# Reshaping a helical minibinder against a YwqH-like protein

The target is a YwqH-like family protein from the Bacillus amyloliquefaciens group: MKQVRHEITNLKHEFADINHLISQPHLSPHTWKGSHAKAFEECCEDMAHAWADIKKDQVNGIIERINEKISILEGDVHTLQHRIRSIENEIRKQKEKR

The starting binder has 85 residues: SKKKKIRELREQAEEIRRELAKIKDNSPQVKRLTKALEIFERMITIVDAQDDDDDDEEDIEAALEYLEINAEPLEIQVKIIRKAA

Predicted starting complex, target first:
Amino acid sequence: MKQVRHEITNLKHEFADINHLISQPHLSPHTWKGSHAKAFEECCEDMAHAWADIKKDQVNGIIERINEKISILEGDVHTLQHRIRSIENEIRKQKEKR
Amino acid sequence: SKKKKIRELREQAEEIRRELAKIKDNSPQVKRLTKALEIFERMITIVDAQDDDDDDEEDIEAALEYLEINAEPLEIQVKIIRKAA
Repeated sequence: MKQVRHEITNLKHEFADINHLISQPHLSPHTWKGSHAKAFEECCEDMAHAWADIKKDQVNGIIERINEKISILEGDVHTLQHRIRSIENEIRKQKEKR
Repeated sequence: SKKKKIRELREQAEEIRRELAKIKDNSPQVKRLTKALEIFERMITIVDAQDDDDDDEEDIEAALEYLEINAEPLEIQVKIIRKAA
């Protein structure tokens, strides 16, 4: 349980780091005149689109990793439940011989 | 100065590109980050091409600051992808 909580916390940190760095809006230098300013502003828009795509992939990857860890935990719970039932059945059998 | 900051930004971009080249996987994540780096490098070239006699010193400084701020996310993304590889 502590390992899984630690991994989820790490994923939250990775997401927060990415979101903090890529979500802060700095205005492009709109006061520039001429073709250099327009070219730079167009690149700012292209950069925003590239980061949106990267963020989407990162969020999907984090979700996939969370689902993978949940699946492992569900398997572990089922294994432990089976072991508990086996032990309970053995205890019951011992009591019945008495 | 502008020339010093441009040189520093280009060195950062080169380091990021070298780190990306170490990732042998041609995954979608590597491709998207390579595209973001291309845009970043193009923006450096645009700012470098701006003549000092245009009296746009404050705007150039703002553009350089934008680039400096965006270099860190690129570095972080490369580390994330290498960690996953």

The site is mostly helical, with a loop carrying the target's T31 and W32. Binder helix 2 runs along the target from H36 to D57, crossing a hydrophobic stretch of F40, C43, C44 and M47. Helix 3 lies alongside, reaching from the target's loop to its W51 and Q58.

All structures and binding outcomes here are computed predictions, not laboratory measurements. Each design is made from the best so far, the incumbent.

## 1. A36G/E72V

Binder A36, in helix 2, grazes the target's M47, A50 and I54; E72, in helix 3, has no stable partner. A36G/E72V appears to impair predicted binding severely. No reliable pose emerges, so contacts cannot explain it. Glycine and valine both favor helices less than the residues they replace, which may unsettle the fold.

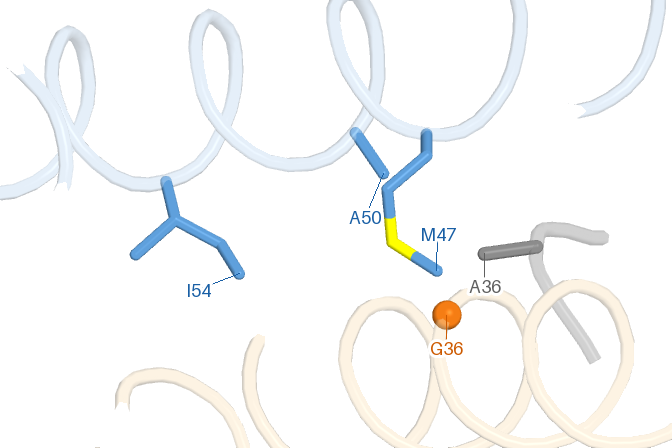
A36G beside target M47, A50 and I54, with the old side chain gray, the new one orange and target residues blue. Each close-up shows one of several predicted models, with close polar atoms joined by dashes; a bond that most other predictions lack is treated as absent in the text.

## 2. E72Q

This time the binder's unengaged E72 changes alone. The prediction is that E72Q is probably neutral, and the start remains the incumbent. Glutamine finds no lasting partner either, suggesting that this charge matters little in the present pose.

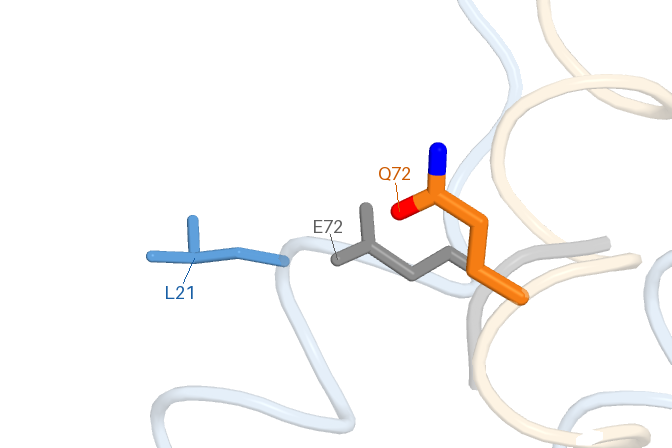
E72Q with target L21.

## 3. D56N/D59I

Binder D56, in a loop, rests on target W32, while D59, in helix 3, hydrogen-bonds to target T31 and the W32 backbone. Predicted binding after D56N/D59I: greatly reduced, tentatively. The binder can no longer be placed with confidence. Isoleucine cannot supply aspartate's hydrogen bonds, a plausible cause, though either change could be responsible.

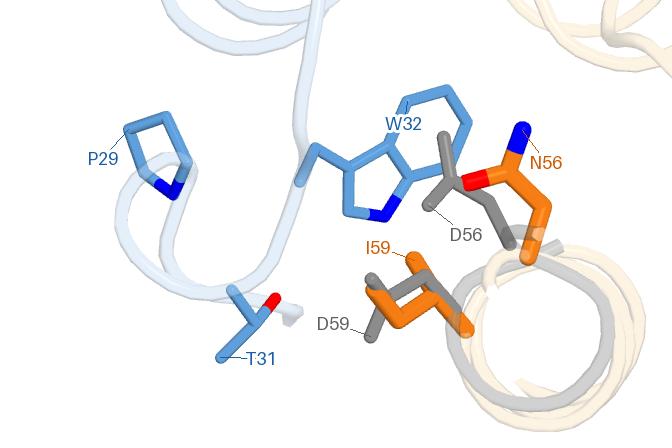
D56N/D59I with target P29, T31 and W32.

## 4. Y66F/P73F

On binder helix 3, Y66 lies against target F40 and C44, and P73 against target L21 and W51. Y66F/P73F appears to have no effect on modelled binding and is dropped. F66 adds the target's I22 and P25, and F73 its I18, while binder F40 leaves target M47. The wider coverage brings no evident benefit.

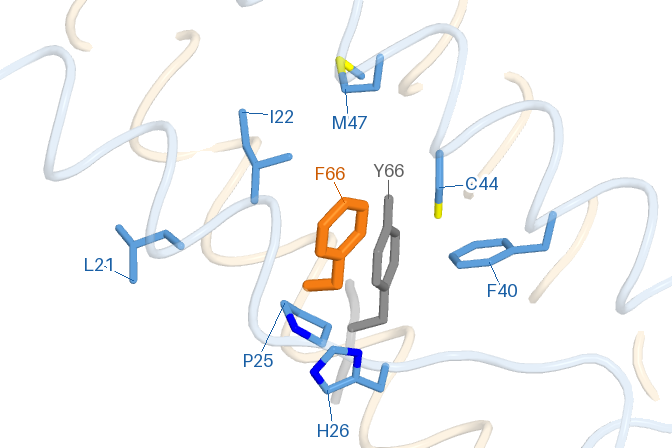
Y66F with target I22, P25, F40 and C44.

## 5. R32S/A63L

Binder R32, in helix 2, forms salt bridges with target D53 and D57; A63, in helix 3, touches target W32 and F40. As computed, R32S/A63L is probably a worse binder. Serine hydrogen-bonds to target D57 but loses both bridges. Leucine adds target L27, while binder D59 loses its bond to target T31. Either the missing charge pairing or the disturbed loop could explain the decline.

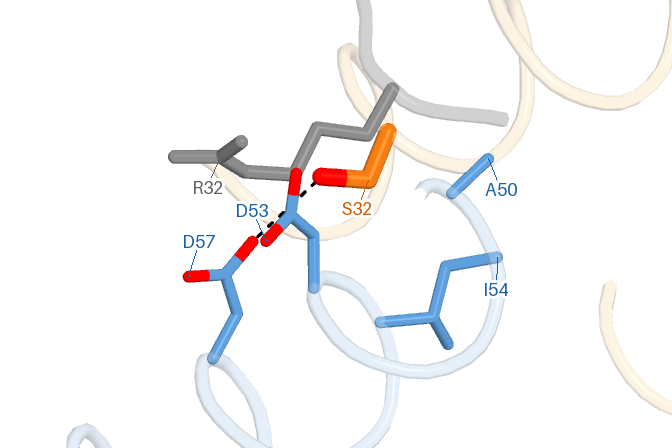
R32S with target D53, I54 and D57.

## 6. F40Y/A49S

In helix 2, the binder's own F40 meets target M47, and A49 brushes target H36. Expected binding after F40Y/A49S: unchanged, tentatively, so neither is kept. Both new residues retain those contacts, suggesting room for the hydroxyls, although binder D59 loses some of its hold on the target loop.

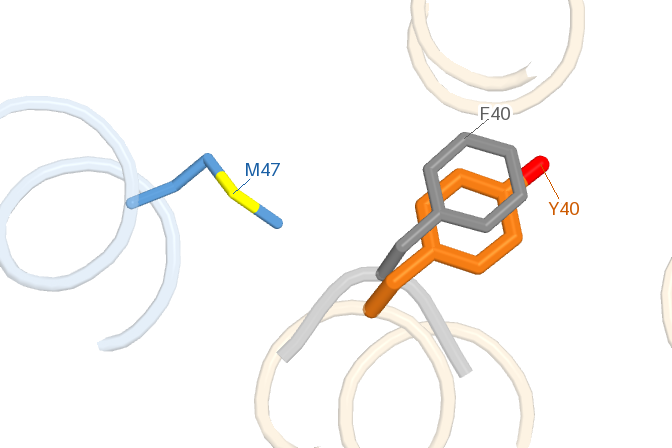
F40Y with target M47.

## 7. I69V/K83H

In binder helix 3, I69 only skims target Q24 and K83 has no consistent contact. I69V/K83H appears to leave predicted binding unaltered, and the incumbent stands. Neither replacement engages the target, so presumably little is lost or gained.

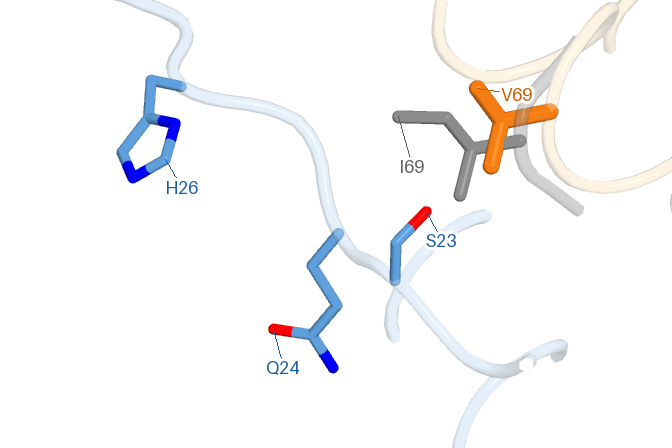
I69V with target S23, Q24 and H26.

## 8. E19Q/P73L

Binder E19 sits in helix 1 without a target partner; P73 contacts target L21 and W51. By prediction, E19Q/P73L is probably a better binder, and it becomes the incumbent.

The pose shifts. L73 now lies among the target's F15, I18, N19 and W51, and binder M43 gains target M47. Leucine restores the backbone NH that proline lacks and offers a branched hydrophobic side chain, which may seat helix 3 better. Phenylalanine brought no gain in design 4, so shape may count too. The contribution of E19Q cannot be separated out.

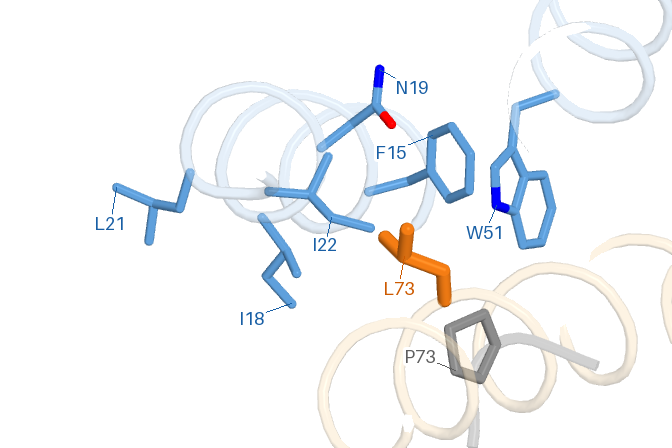
P73L with target F15, I18, N19, L21 and W51.

## 9. D55I/I69Y

Binder loop residue D55 just reaches target T31, and I69 now leans on target I22. Computed binding after D55I/I69Y: improved, tentatively, and both changes are carried forward. I55 settles against target W32, Y69 spreads across target I18, L21, I22 and L27, and binder Q50 gains a hydrogen bond to target W32. Both changes plausibly bury more hydrophobic surface, though neither is tested alone.

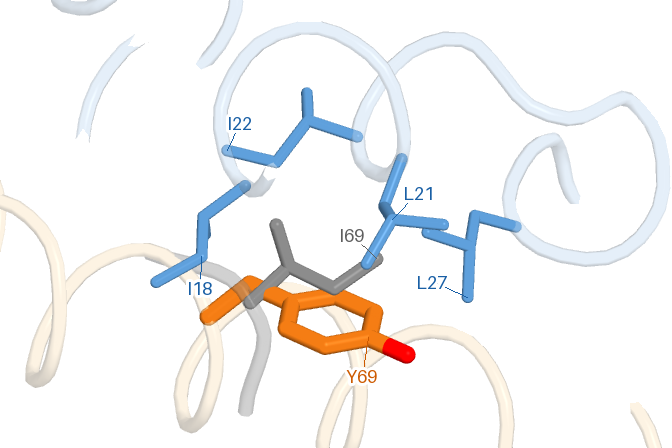
I69Y with target I18, L21, I22 and L27.

## 10. L73H/K83Y

Binder L73 sits against target F15, I18, N19 and W51. K83 by now lies along target I8 and L11 and forms a salt bridge with target E7. L73H/K83Y appears to impair predicted binding. Histidine touches only the target's L21 and W51, and tyrosine has no settled contact. A polar ring in a largely hydrophobic patch, the lost salt bridge, or both may be responsible.

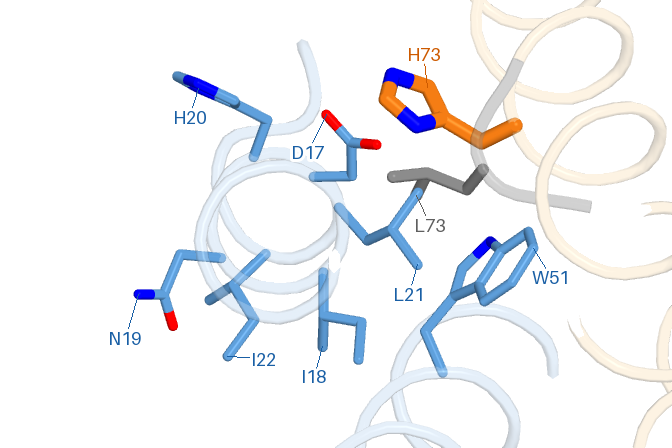
L73H with target I18, N19, L21 and W51.

## 11. Q29S

Binder Q29, in helix 2, makes no persistent contact. Q29S is modelled as a probably neutral change and is not retained. Serine grazes target D57, and binder R32 loses its salt bridge to target D53, hinting that this particular bridge is dispensable.

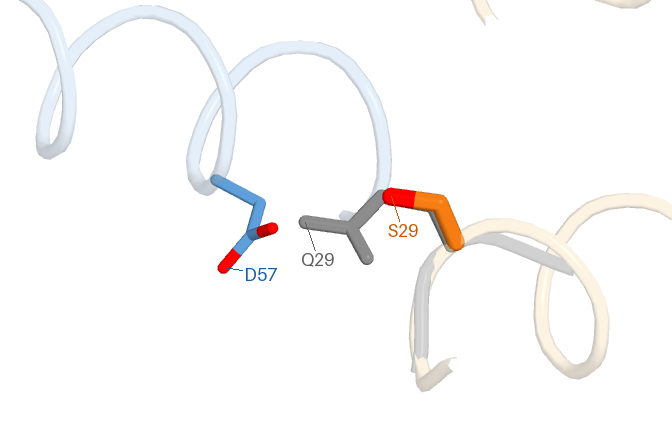
Q29S with target D57.

## 12. E65I/L74R

On binder helix 3, E65 touches target L27 and L74 covers target W51. Predicted binding after E65I/L74R: sharply reduced, tentatively. I65 keeps its partner, but R74 leaves the tryptophan and scarcely reaches target M47; binder R32 also loses target D53 and I54. I suspect the charge introduced at a hydrophobic contact, though this pair cannot establish that.

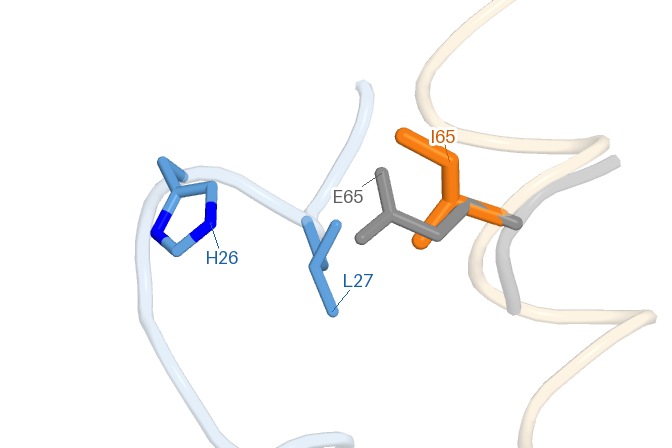
E65I with target H26 and L27.

## 13. I46F

Binder I46, in helix 2, fits against target H36, A39 and F40. I46F is, on prediction, probably a worse binder. The ring trades target H36 for C43, binder Q50 loses its hydrogen bond to target W32, and binder Y66 comes off target F40. Phenylalanine may be too bulky to sit here without disturbing its neighbors.

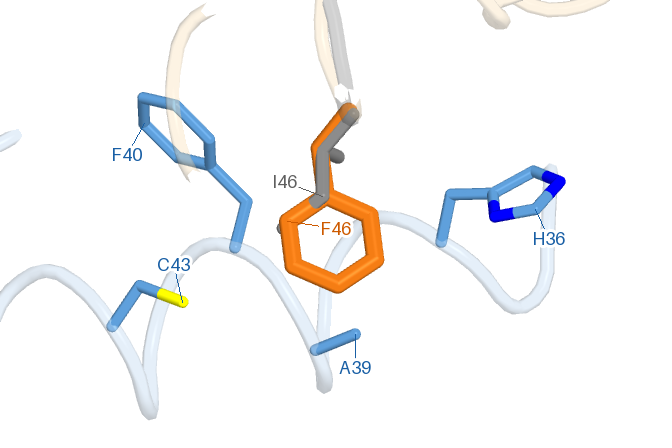
I46F with target H36, A39, F40 and C43.

## 14. I46H/E65I

Binder I46 again starts on target H36, A39 and F40, and E65 on target L27. Modelled binding after I46H/E65I: unchanged, tentatively, leaving the incumbent in place. H46 keeps target A39 and hydrogen-bonds to target H36, so this smaller, polar ring may make up for lost packing. I65 only brushes its partner. Its tolerance here points further toward L74R as the trouble in design 12.

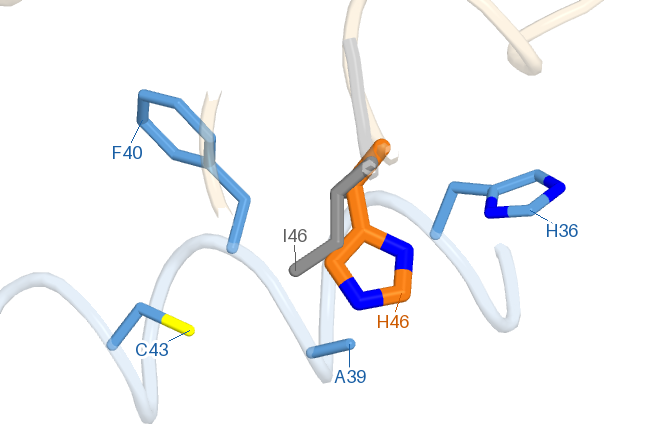
I46H with target H36, A39, F40 and C43.

## 15. A63I

In the incumbent, binder A63 contacts only target F40. A63I appears to improve predicted binding and is adopted. Isoleucine spans the target's P29, W32 and F40, although binder D59 stops packing against that tryptophan. This single change earns the credit, probably by filling space between the target's loop and helix. Leucine, in design 5, came with R32S and before the pose shifted, so it is no clean comparison.

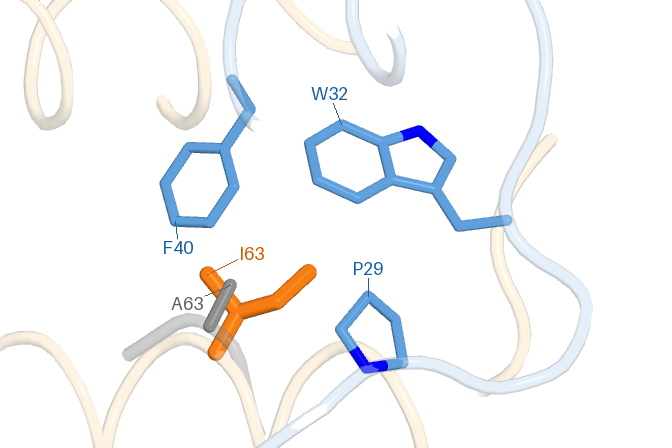
A63I with target P29, W32 and F40.

## 16. E65Q

Binder E65 still rests on target L27. E65Q is probably neutral for computed binding, and glutamate stays. Glutamine makes the same contact, which suggests that it depends on the side chain's carbons more than its charge.

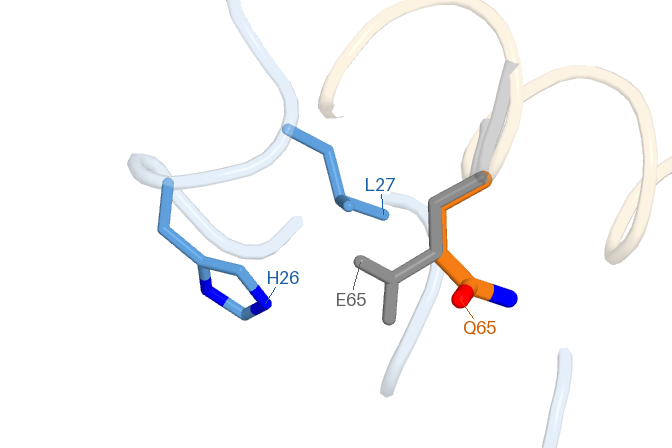
E65Q with target H26 and L27.

## 17. M43Q/E65Q

Binder M43, in helix 2, covers target F40, C43, C44 and M47, while E65 meets target L27. Expected binding after M43Q/E65Q: unchanged, tentatively, and neither is adopted. Q43 keeps only target F40 and C43, and Q65 holds its contact. Binder A36 picks up target W51 and binder N70 target M47, perhaps offsetting the loss.

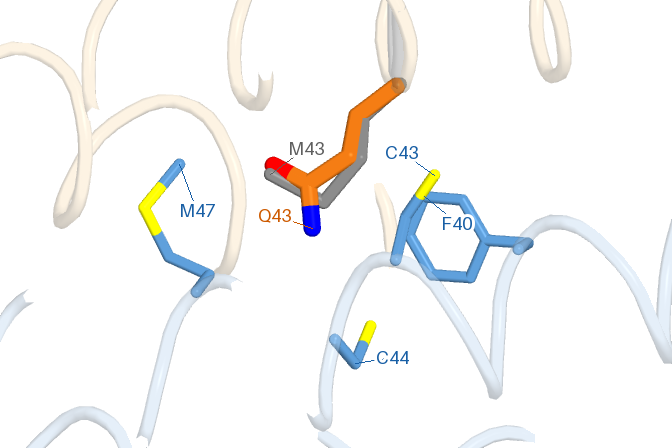
M43Q with target F40, C43, C44 and M47.

## 18. D59Y

Binder D59 touches target P29 and hydrogen-bonds to the target's T31 side chain and the backbone of H30, T31 and W32. D59Y appears to impair modelled binding. Tyrosine spreads over target P25, H26, L27, T31 and W32, bonding instead to the H26 and L27 backbone. Binder I63 loses target P29, and binder A62 and E65 lose target L27. A compact carboxylate seems to suit this loop better than a large ring.

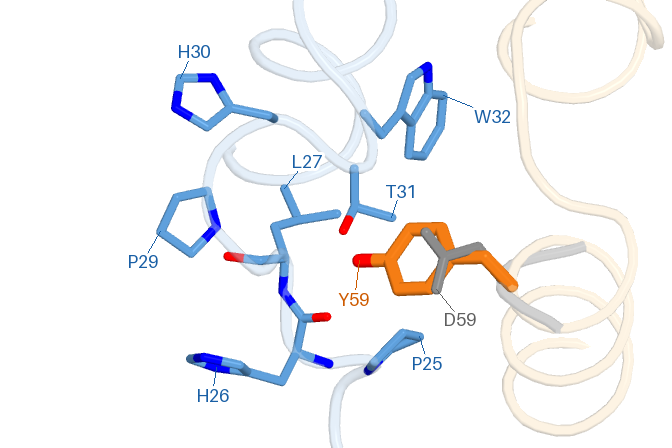
D59Y with target P25, H26, L27, P29, H30, T31 and W32.

## The final design

The best design is number 15, carrying E19Q/D55I/A63I/I69Y/P73L: SKKKKIRELREQAEEIRRQLAKIKDNSPQVKRLTKALEIFERMITIVDAQDDDDIDEEDIEAILEYLEYNAELLEIQVKIIRKAA

It is predicted to bind far better than the start, with a confidently modelled interface.

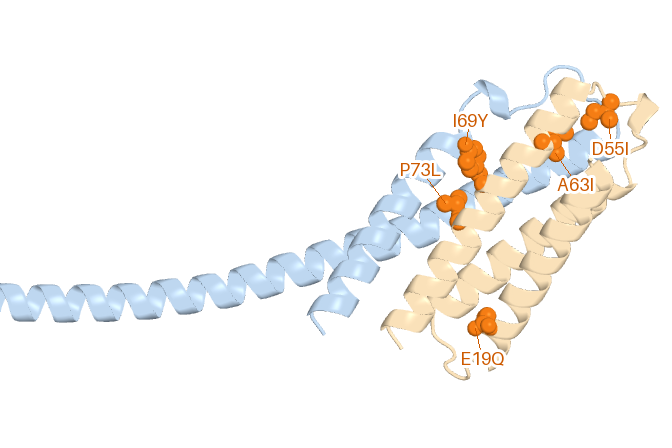
The final complex, with the target pale blue, the binder pale orange and side chains that differ from the start as orange spheres.

## What this target wants

The predictions favor a hydrophobic face along binder helix 3: isoleucine at 63 against target P29, W32 and F40, tyrosine at 69 across target I18, L21, I22 and L27, and leucines at 73 and 74 against target W51. Binder I55 adds cover for target W32. Among the gains, only that at 63 is isolated.

On helix 2, binder I39, M43 and I46 cover the surface around target F40 and C43, although glutamine at 43 and histidine at 46 are tolerated in paired changes. Binder position 65 is also permissive.

Among polar contacts, the predictions most clearly favor aspartate at binder 59, hydrogen-bonded to the target loop. With less certainty, they favor keeping binder R32 opposite target D57 and binder K83 opposite target E7.

They disfavor phenylalanine at binder 46 and tyrosine at 59. Paired changes also caution against arginine at 74, histidine at 73, and residues that may weaken the helices, such as glycine at 36. Added bulk seems to help where it fills a hydrophobic gap and leaves the surrounding hydrogen bonds intact.